# Tuning a helical minibinder against YxlF

A helix-borne phenylalanine marks a hydrophobic patch, bordered by charged side chains, on the putative bacterial ABC transporter ATP-binding protein YxlF. A 66-residue minibinder lays its second and third helices across this site. Every structure and binding outcome here comes from prediction, and none has been measured.

Target sequence: MLLQVDGLRKTFGRRVAVDGIGFSLDVGEIVGFLGPNGAGKTTTMRMIAGYLEPDEGVAKIFNIDVAQERRRAQERLGYLPEGAPLYGEMTPWTFLRFVAETRGMSREAARHAVRRAAQDARLGETIDQPIETLSKGYRRRVGLASALLHDPLLLILDEPTDGLDPNQRHAVRDLIRKLGEERGLIISTHSLEEVEAVCTRAIVIDQGRIVADKTPEALKEEHGSLERAFQTLTRGEERV

Starting binder: SIEEEIEELLDEMEEYANSESLKEFVKFLRKEFKKMESSEDTTESELEYFATFLEILLTHIKNNSQ

In silico complex, binder last:
């Protein structure tokens, strides 16, 4: 089992951001976290990735408890947070080399890691161009490459296609599908199109709880469409 | 404030940076932050994304320091 999550909870002040989330994931699965903004997707992913401590529950990566053995767990996962930080005049080559060094790689290991990650993210000739001159789509690929440097089998991608134009989204979707052939992936999205295009499984999250965990096909069969499934499952909290 | 959090993250990264290469990286990240601060178009969300990325980097820098 690549990932096992049991009963994760997180409260910020009076707001319960994540309220007992549990699921599992194996290599070859692309799980889409679908839900409205603020539903608990990012908080859940940060807890699984070891960047946020849960109040309750456990996440295990290759049977390694993330909270108890954070360093070992983080060596087995790559995490791309939402957004695209600006890197100015730096090239992707230089940026990725620096990121590899933050993970403790030697100079030679970093060179090999950057070449592999750049190839996997399909950076091509942009590897030597200032990041500030790149499109949002290529900046997103640079971010993706940074999460791949240590060759993880679990990838956690927070809103990986958000803010991109249709051509850029298509290219990133193709990369996600390719990476998922030999890895387990979690992607967050509020886009039904993304779930349909790349996900082998959809976990619908609303108000910190999983309200469905099914294939996109099963959701469509049960509700008529992914749109209807989303409307029904995330609107089920309204009182009558 | 988010700006104060970013300054603290950068300061801590500089403290733990144990090579000239990592120190150069922190200087570049400070330069990037100053550009963000000086721009009236920078959103709070962009600052939060930047802070999140710095937290990730700092975690790994600390993991690989003594």

Each mutant is built on, and compared with, the template, meaning the best binder so far. Mutations are always in the binder.

## 1. M13L, E20D, Y49H

With M13L, E20D and Y49H, computed binding holds level, and the template stays. The first two positions make no lasting target contact. Histidine 49 still rests on target E82 and G83 but lacks tyrosine's hydrogen bond to E82, suggesting that this bond is dispensable.

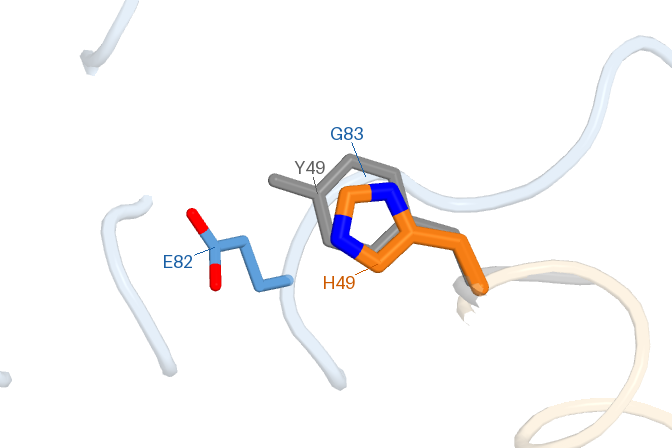
Y49H beside target E82 and G83, with the old side chain gray, the new one orange and target residues blue. These views use one predicted model apiece and draw its polar contacts as dashes; only those that persist from model to model count as bonds in the text.

## 2. F25Y, T52V, K62G

F25Y, T52V and K62G send computed binding sharply down. In the template, F25 nestles among target M90, F95, F98 and T102, while T52 hydrogen-bonds to target R46. Burying a hydroxyl at 25 may be costly, but the mutant cannot be placed reliably enough to tell.

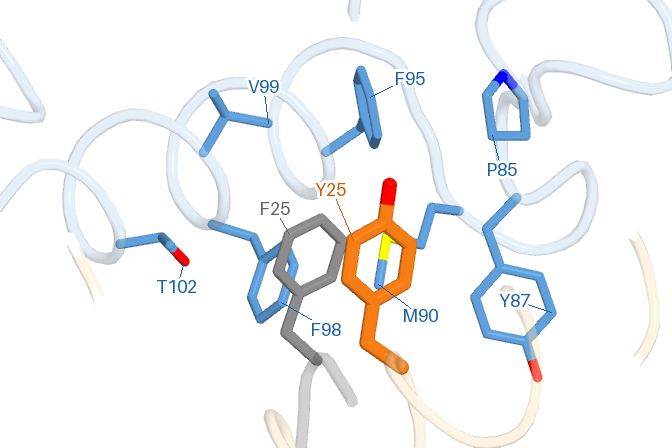
F25Y with target M90, F95, F98 and T102.

## 3. S21D, F53W, K62D

S21D, F53W and K62D leave computed binding about the same and are not kept. The aspartates form salt bridges, D21 with target R97 and R107, and D62 with target R70, although repulsion between D21 and target E101 may offset these. Tryptophan 53 retains target F95 while trading P85 and Y87 for P81.

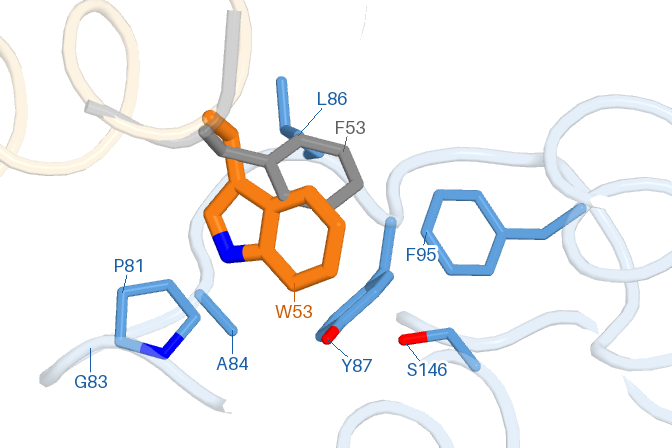
F53W near target P81, Y87 and F95.

## 4. T52D, T59V, H60N

Under T52D, T59V and H60N, computed binding goes up, and this mutant becomes the template. All three lie on helix 3. D52 turns a hydrogen bond with target R46 into a salt bridge, and V59 reaches target R70 as well as Y51. N60 gives up histidine's hydrogen bonds to target Y51 and R103 for one to T102, whose backbone now also bonds to that of binder I61. A smaller residue at 60 may let the helix settle closer, though no mutation can be credited alone.

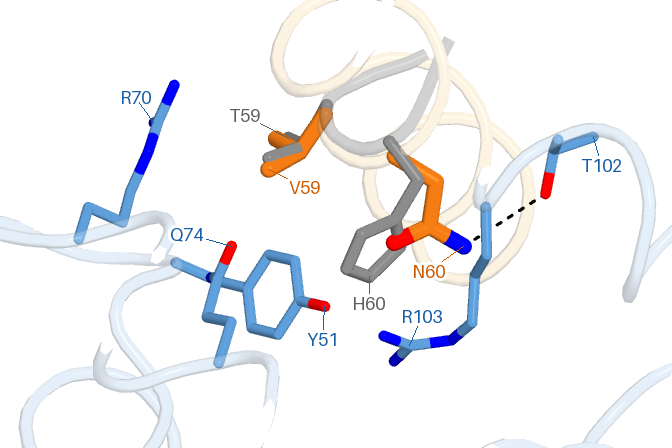
H60N and T59V with target Y51, R70, T102 and R103.

## 5. E32M, K35Q, N64D

The combination of E32M, K35Q and N64D takes computed binding down. M32 adds contact with target L86, but Q35 loses a marginal contact with target E132, and D64 loses hydrogen bonds to target R71 and the R103 backbone. Aspartate lacks asparagine's hydrogen-bond donor, which may matter here.

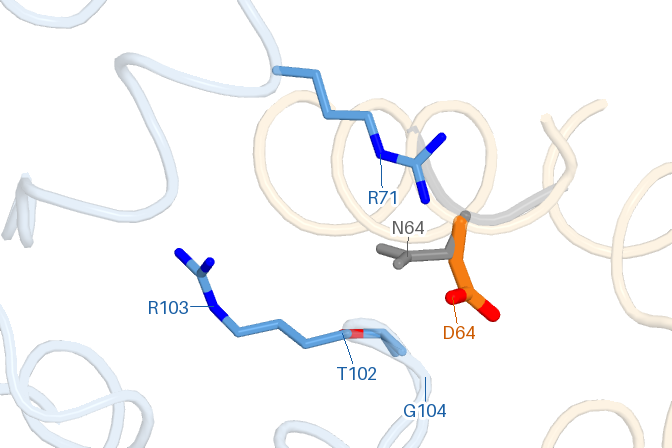
N64D beside target R71, R103 and G104.

## 6. E24M, F28W, V59I

When E24M, F28W and V59I are introduced, computed binding goes down. Positions 24 and 59 keep their partners, while the larger ring at 28 exchanges target F98 for F95. Binder N60 also loses its bond to target T102, so added bulk may disturb the fit farther away.

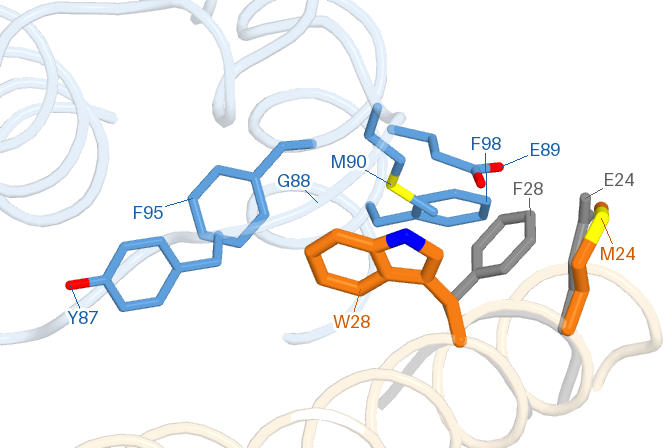
F28W and E24M near target M90, F95 and F98.

## 7. E46L, V59E, N60E

E46L, V59E and N60E drive computed binding far down. L46 only grazes target G83, while E59 and E60 pair with target R70 and R103, respectively. Packing against target P85, F98 and V99 thins elsewhere, and the new salt bridges may not repay that loss or the cost of stripping water from carboxylates.

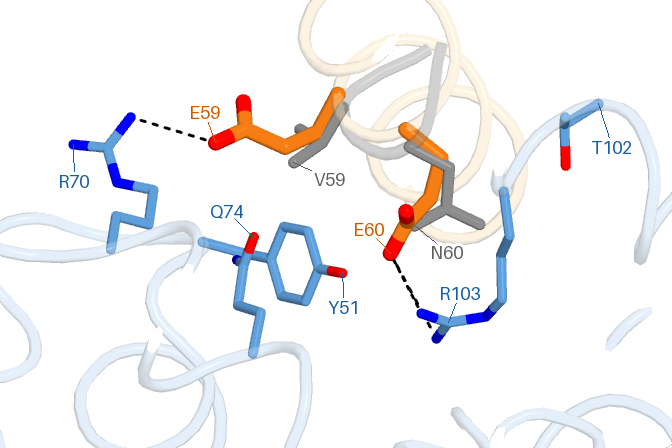
N60E and V59E with target Y51, R70 and R103.

## 8. E32L, E55D, I56N

Following E32L, E55D and I56N, computed binding goes steeply down. L32 stays on target Y87, but the binder shifts, and D55 pairs with target R70 instead of R46. Whereas I56 covers target Y51, Y79 and P81, asparagine reaches only Y51. A polar amide probably suits this ring-lined surface poorly.

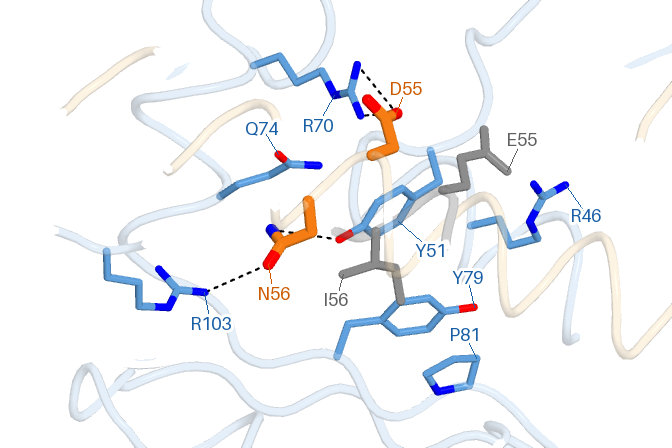
I56N and E55D among target R46, Y51, R70, Y79 and P81.

## 9. L22I, F25H, F53L

For L22I, F25H and F53L, computed binding is essentially unchanged, so the template stands. I22 exchanges target T102 for F98, and H25 keeps only target M90 and F98 from phenylalanine's broader footprint. L53 holds target P85 and F95 and adds Y87. Gains and losses may cancel.

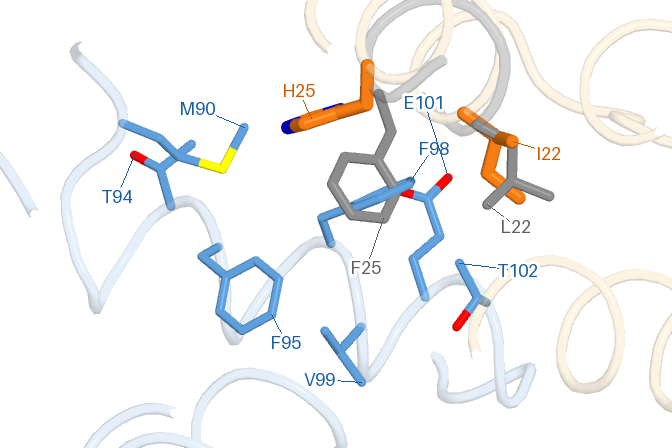
F25H and L22I near target M90, F98, E101 and T102.

## 10. F25Y, D52Q, L57D

F25Y, D52Q and L57D bring computed binding down. Y25 loses target F95 and V99, Q52 forfeits the salt bridge to target R46, and D57 merely brushes target V99, against which leucine sits snugly. Added polarity in the hydrophobic patch is a plausible cause.

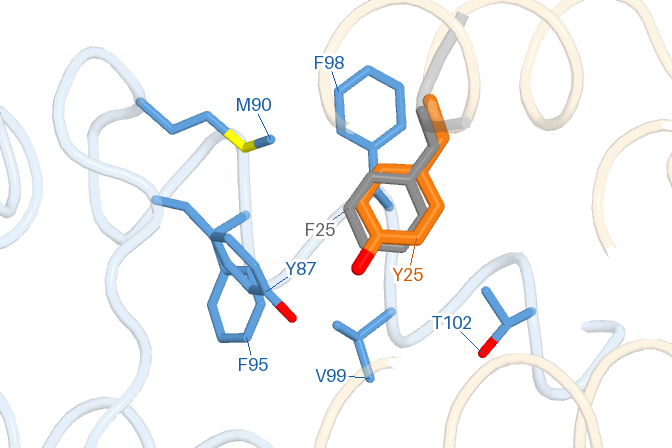
F25Y beside target M90, F95, F98 and V99.

## 11. F28L, F53H, I56V

With F28L, F53H and I56V, computed binding goes up, and all three pass into the template. L28 and V56 keep their predecessors' partners with less bulk. H53 leaves target F95, lies against P81 and P85, and hydrogen-bonds to the E82 backbone, something a phenylalanine side chain cannot do. That bond may contribute, as may a new one from binder S19 to target E101. The gain comes even though binder D52 loses its salt bridge.

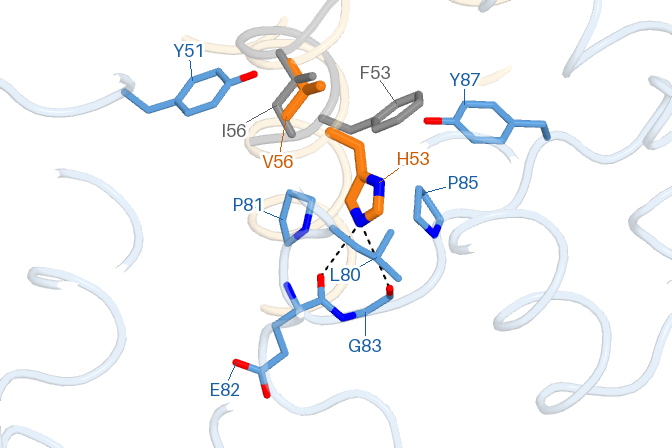
F53H and I56V with target Y51, P81, E82 and P85.

## 12. S21A, E32Y, V59I

In the S21A, E32Y and V59I mutant, computed binding goes down. A21 loses the hydrogen bond to target E101, Y32 loses one to the target G88 backbone, and binder H53 releases target E82. New packing, including Y32 on target P85 and I59 on target R70, apparently fails to compensate.

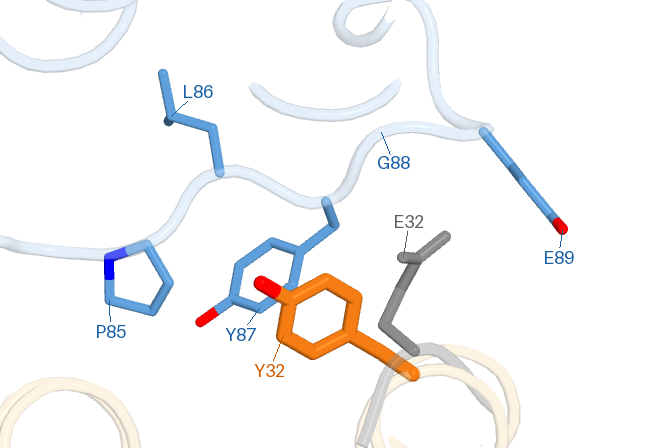
E32Y near target P85, Y87 and G88.

## 13. Y49R, H53F, V56W

Y49R, H53F and V56W push computed binding down by a wide margin. Positions 49 and 53 both lose hydrogen bonds to target E82. W56 bonds to target Y51 and the Y79 backbone and reaches V99 and S146, but leaves P81. Its bulk may unseat helix 3, since binder D52, E55 and N60 also lose contacts.

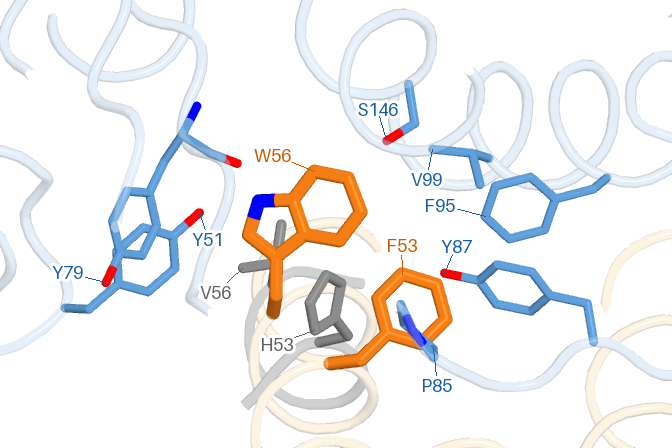
V56W and H53F among target Y51, Y79, P85, F95 and S146.

## 14. F25W, F50P, N63P

Given F25W, F50P and N63P, computed binding goes sharply down. No trustworthy complex emerges, so contacts cannot explain the result. Prolines probably disrupt helix 3, and tryptophan may overfill the space that binder F25 occupies.

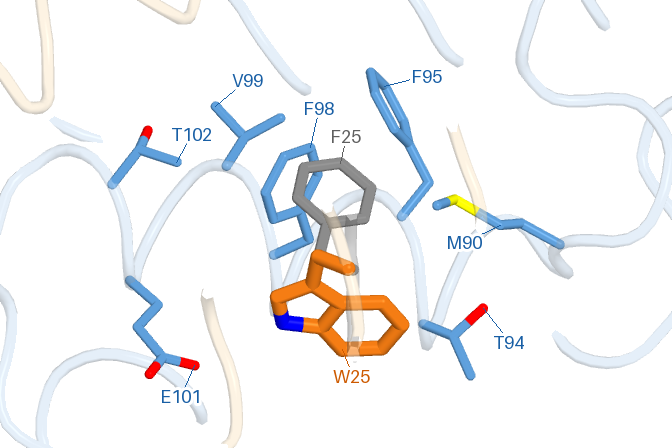
F25W with target M90, F95, F98 and T102.

## 15. E24R, E32Y, N63S

Together, E24R, E32Y and N63S take computed binding far down. R24 nearly leaves target F98, Y32 bonds to the target backbone at L86 instead of G88, and S63 loses the bond to target Q74 while gaining a backbone bond with R71. Binder H53 and N60 also lose their hydrogen bonds, suggesting a widespread loosening.

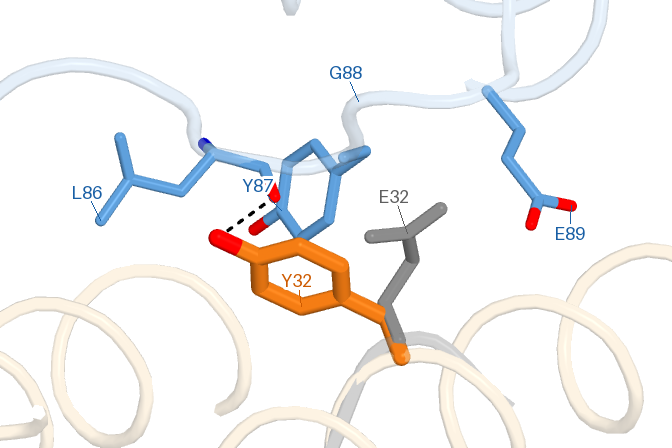
E32Y beside target L86, Y87 and G88.

## 16. L29K, E55D, N60Q

After L29K, E55D and N60Q, computed binding goes steeply down. The binder's placement is too uncertain to reveal why. Lysine may bring charge near target M90, while the other mutations alter the reach of side chains that engage target R46 and T102 in the template.

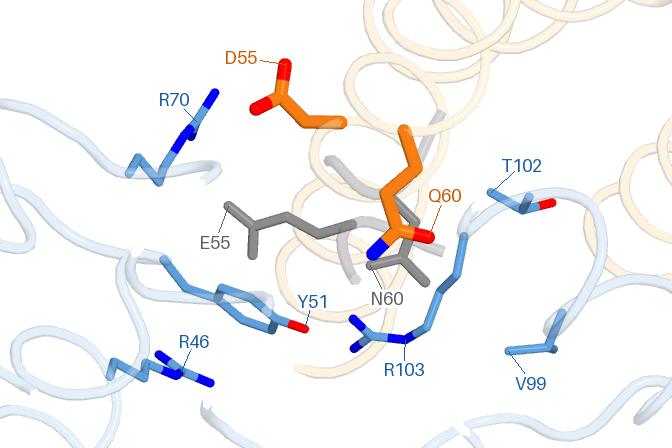
N60Q and E55D with target R46, Y51, T102 and R103.

## What the target wants

The best design is mutant 11, which carries F28L, T52D, F53H, I56V, T59V and H60N. Its interface is confidently modelled, and its computed binding is up from the start.

Final binder: SIEEEIEELLDEMEEYANSESLKEFVKLLRKEFKKMESSEDTTESELEYFADHLEVLLVNIKNNSQ

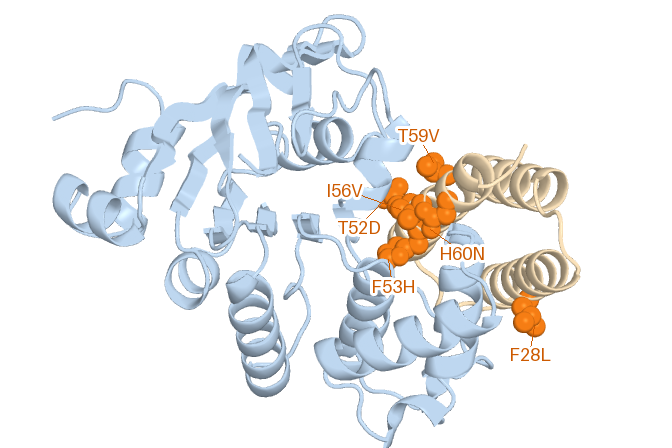
The final complex, with the target pale blue, the binder pale orange and side chains that differ from the start as orange spheres.

Because the mutations come in groups, preferences at single positions are inferences. On binder helix 2, the predictions favor F25 and L28 against target M90 and F98. Histidine is tolerated at 25, whereas tyrosine and tryptophan accompany losses. Polar S21 and E32 suit the rim, and every mutant replacing E32 has lower computed binding.

On helix 3, the predictions favor compact hydrophobic residues at 56, 57 and 59, facing target Y51, Y79, P81 and V99. Around them belong polar groups of suitable length: H53 for the target E82 backbone, E55 for target R46, and asparagines at 60, 63 and 64 for target T102, Q74 and R103. Positions 49 and 53 allow some variation.

The predictions disfavor helical prolines, polar or bulky residues at 56, charge at 57 and longer replacements for N60. Extra salt bridges do not reliably raise computed binding, which appears to depend more on snug packing and well-placed hydrogen bonds.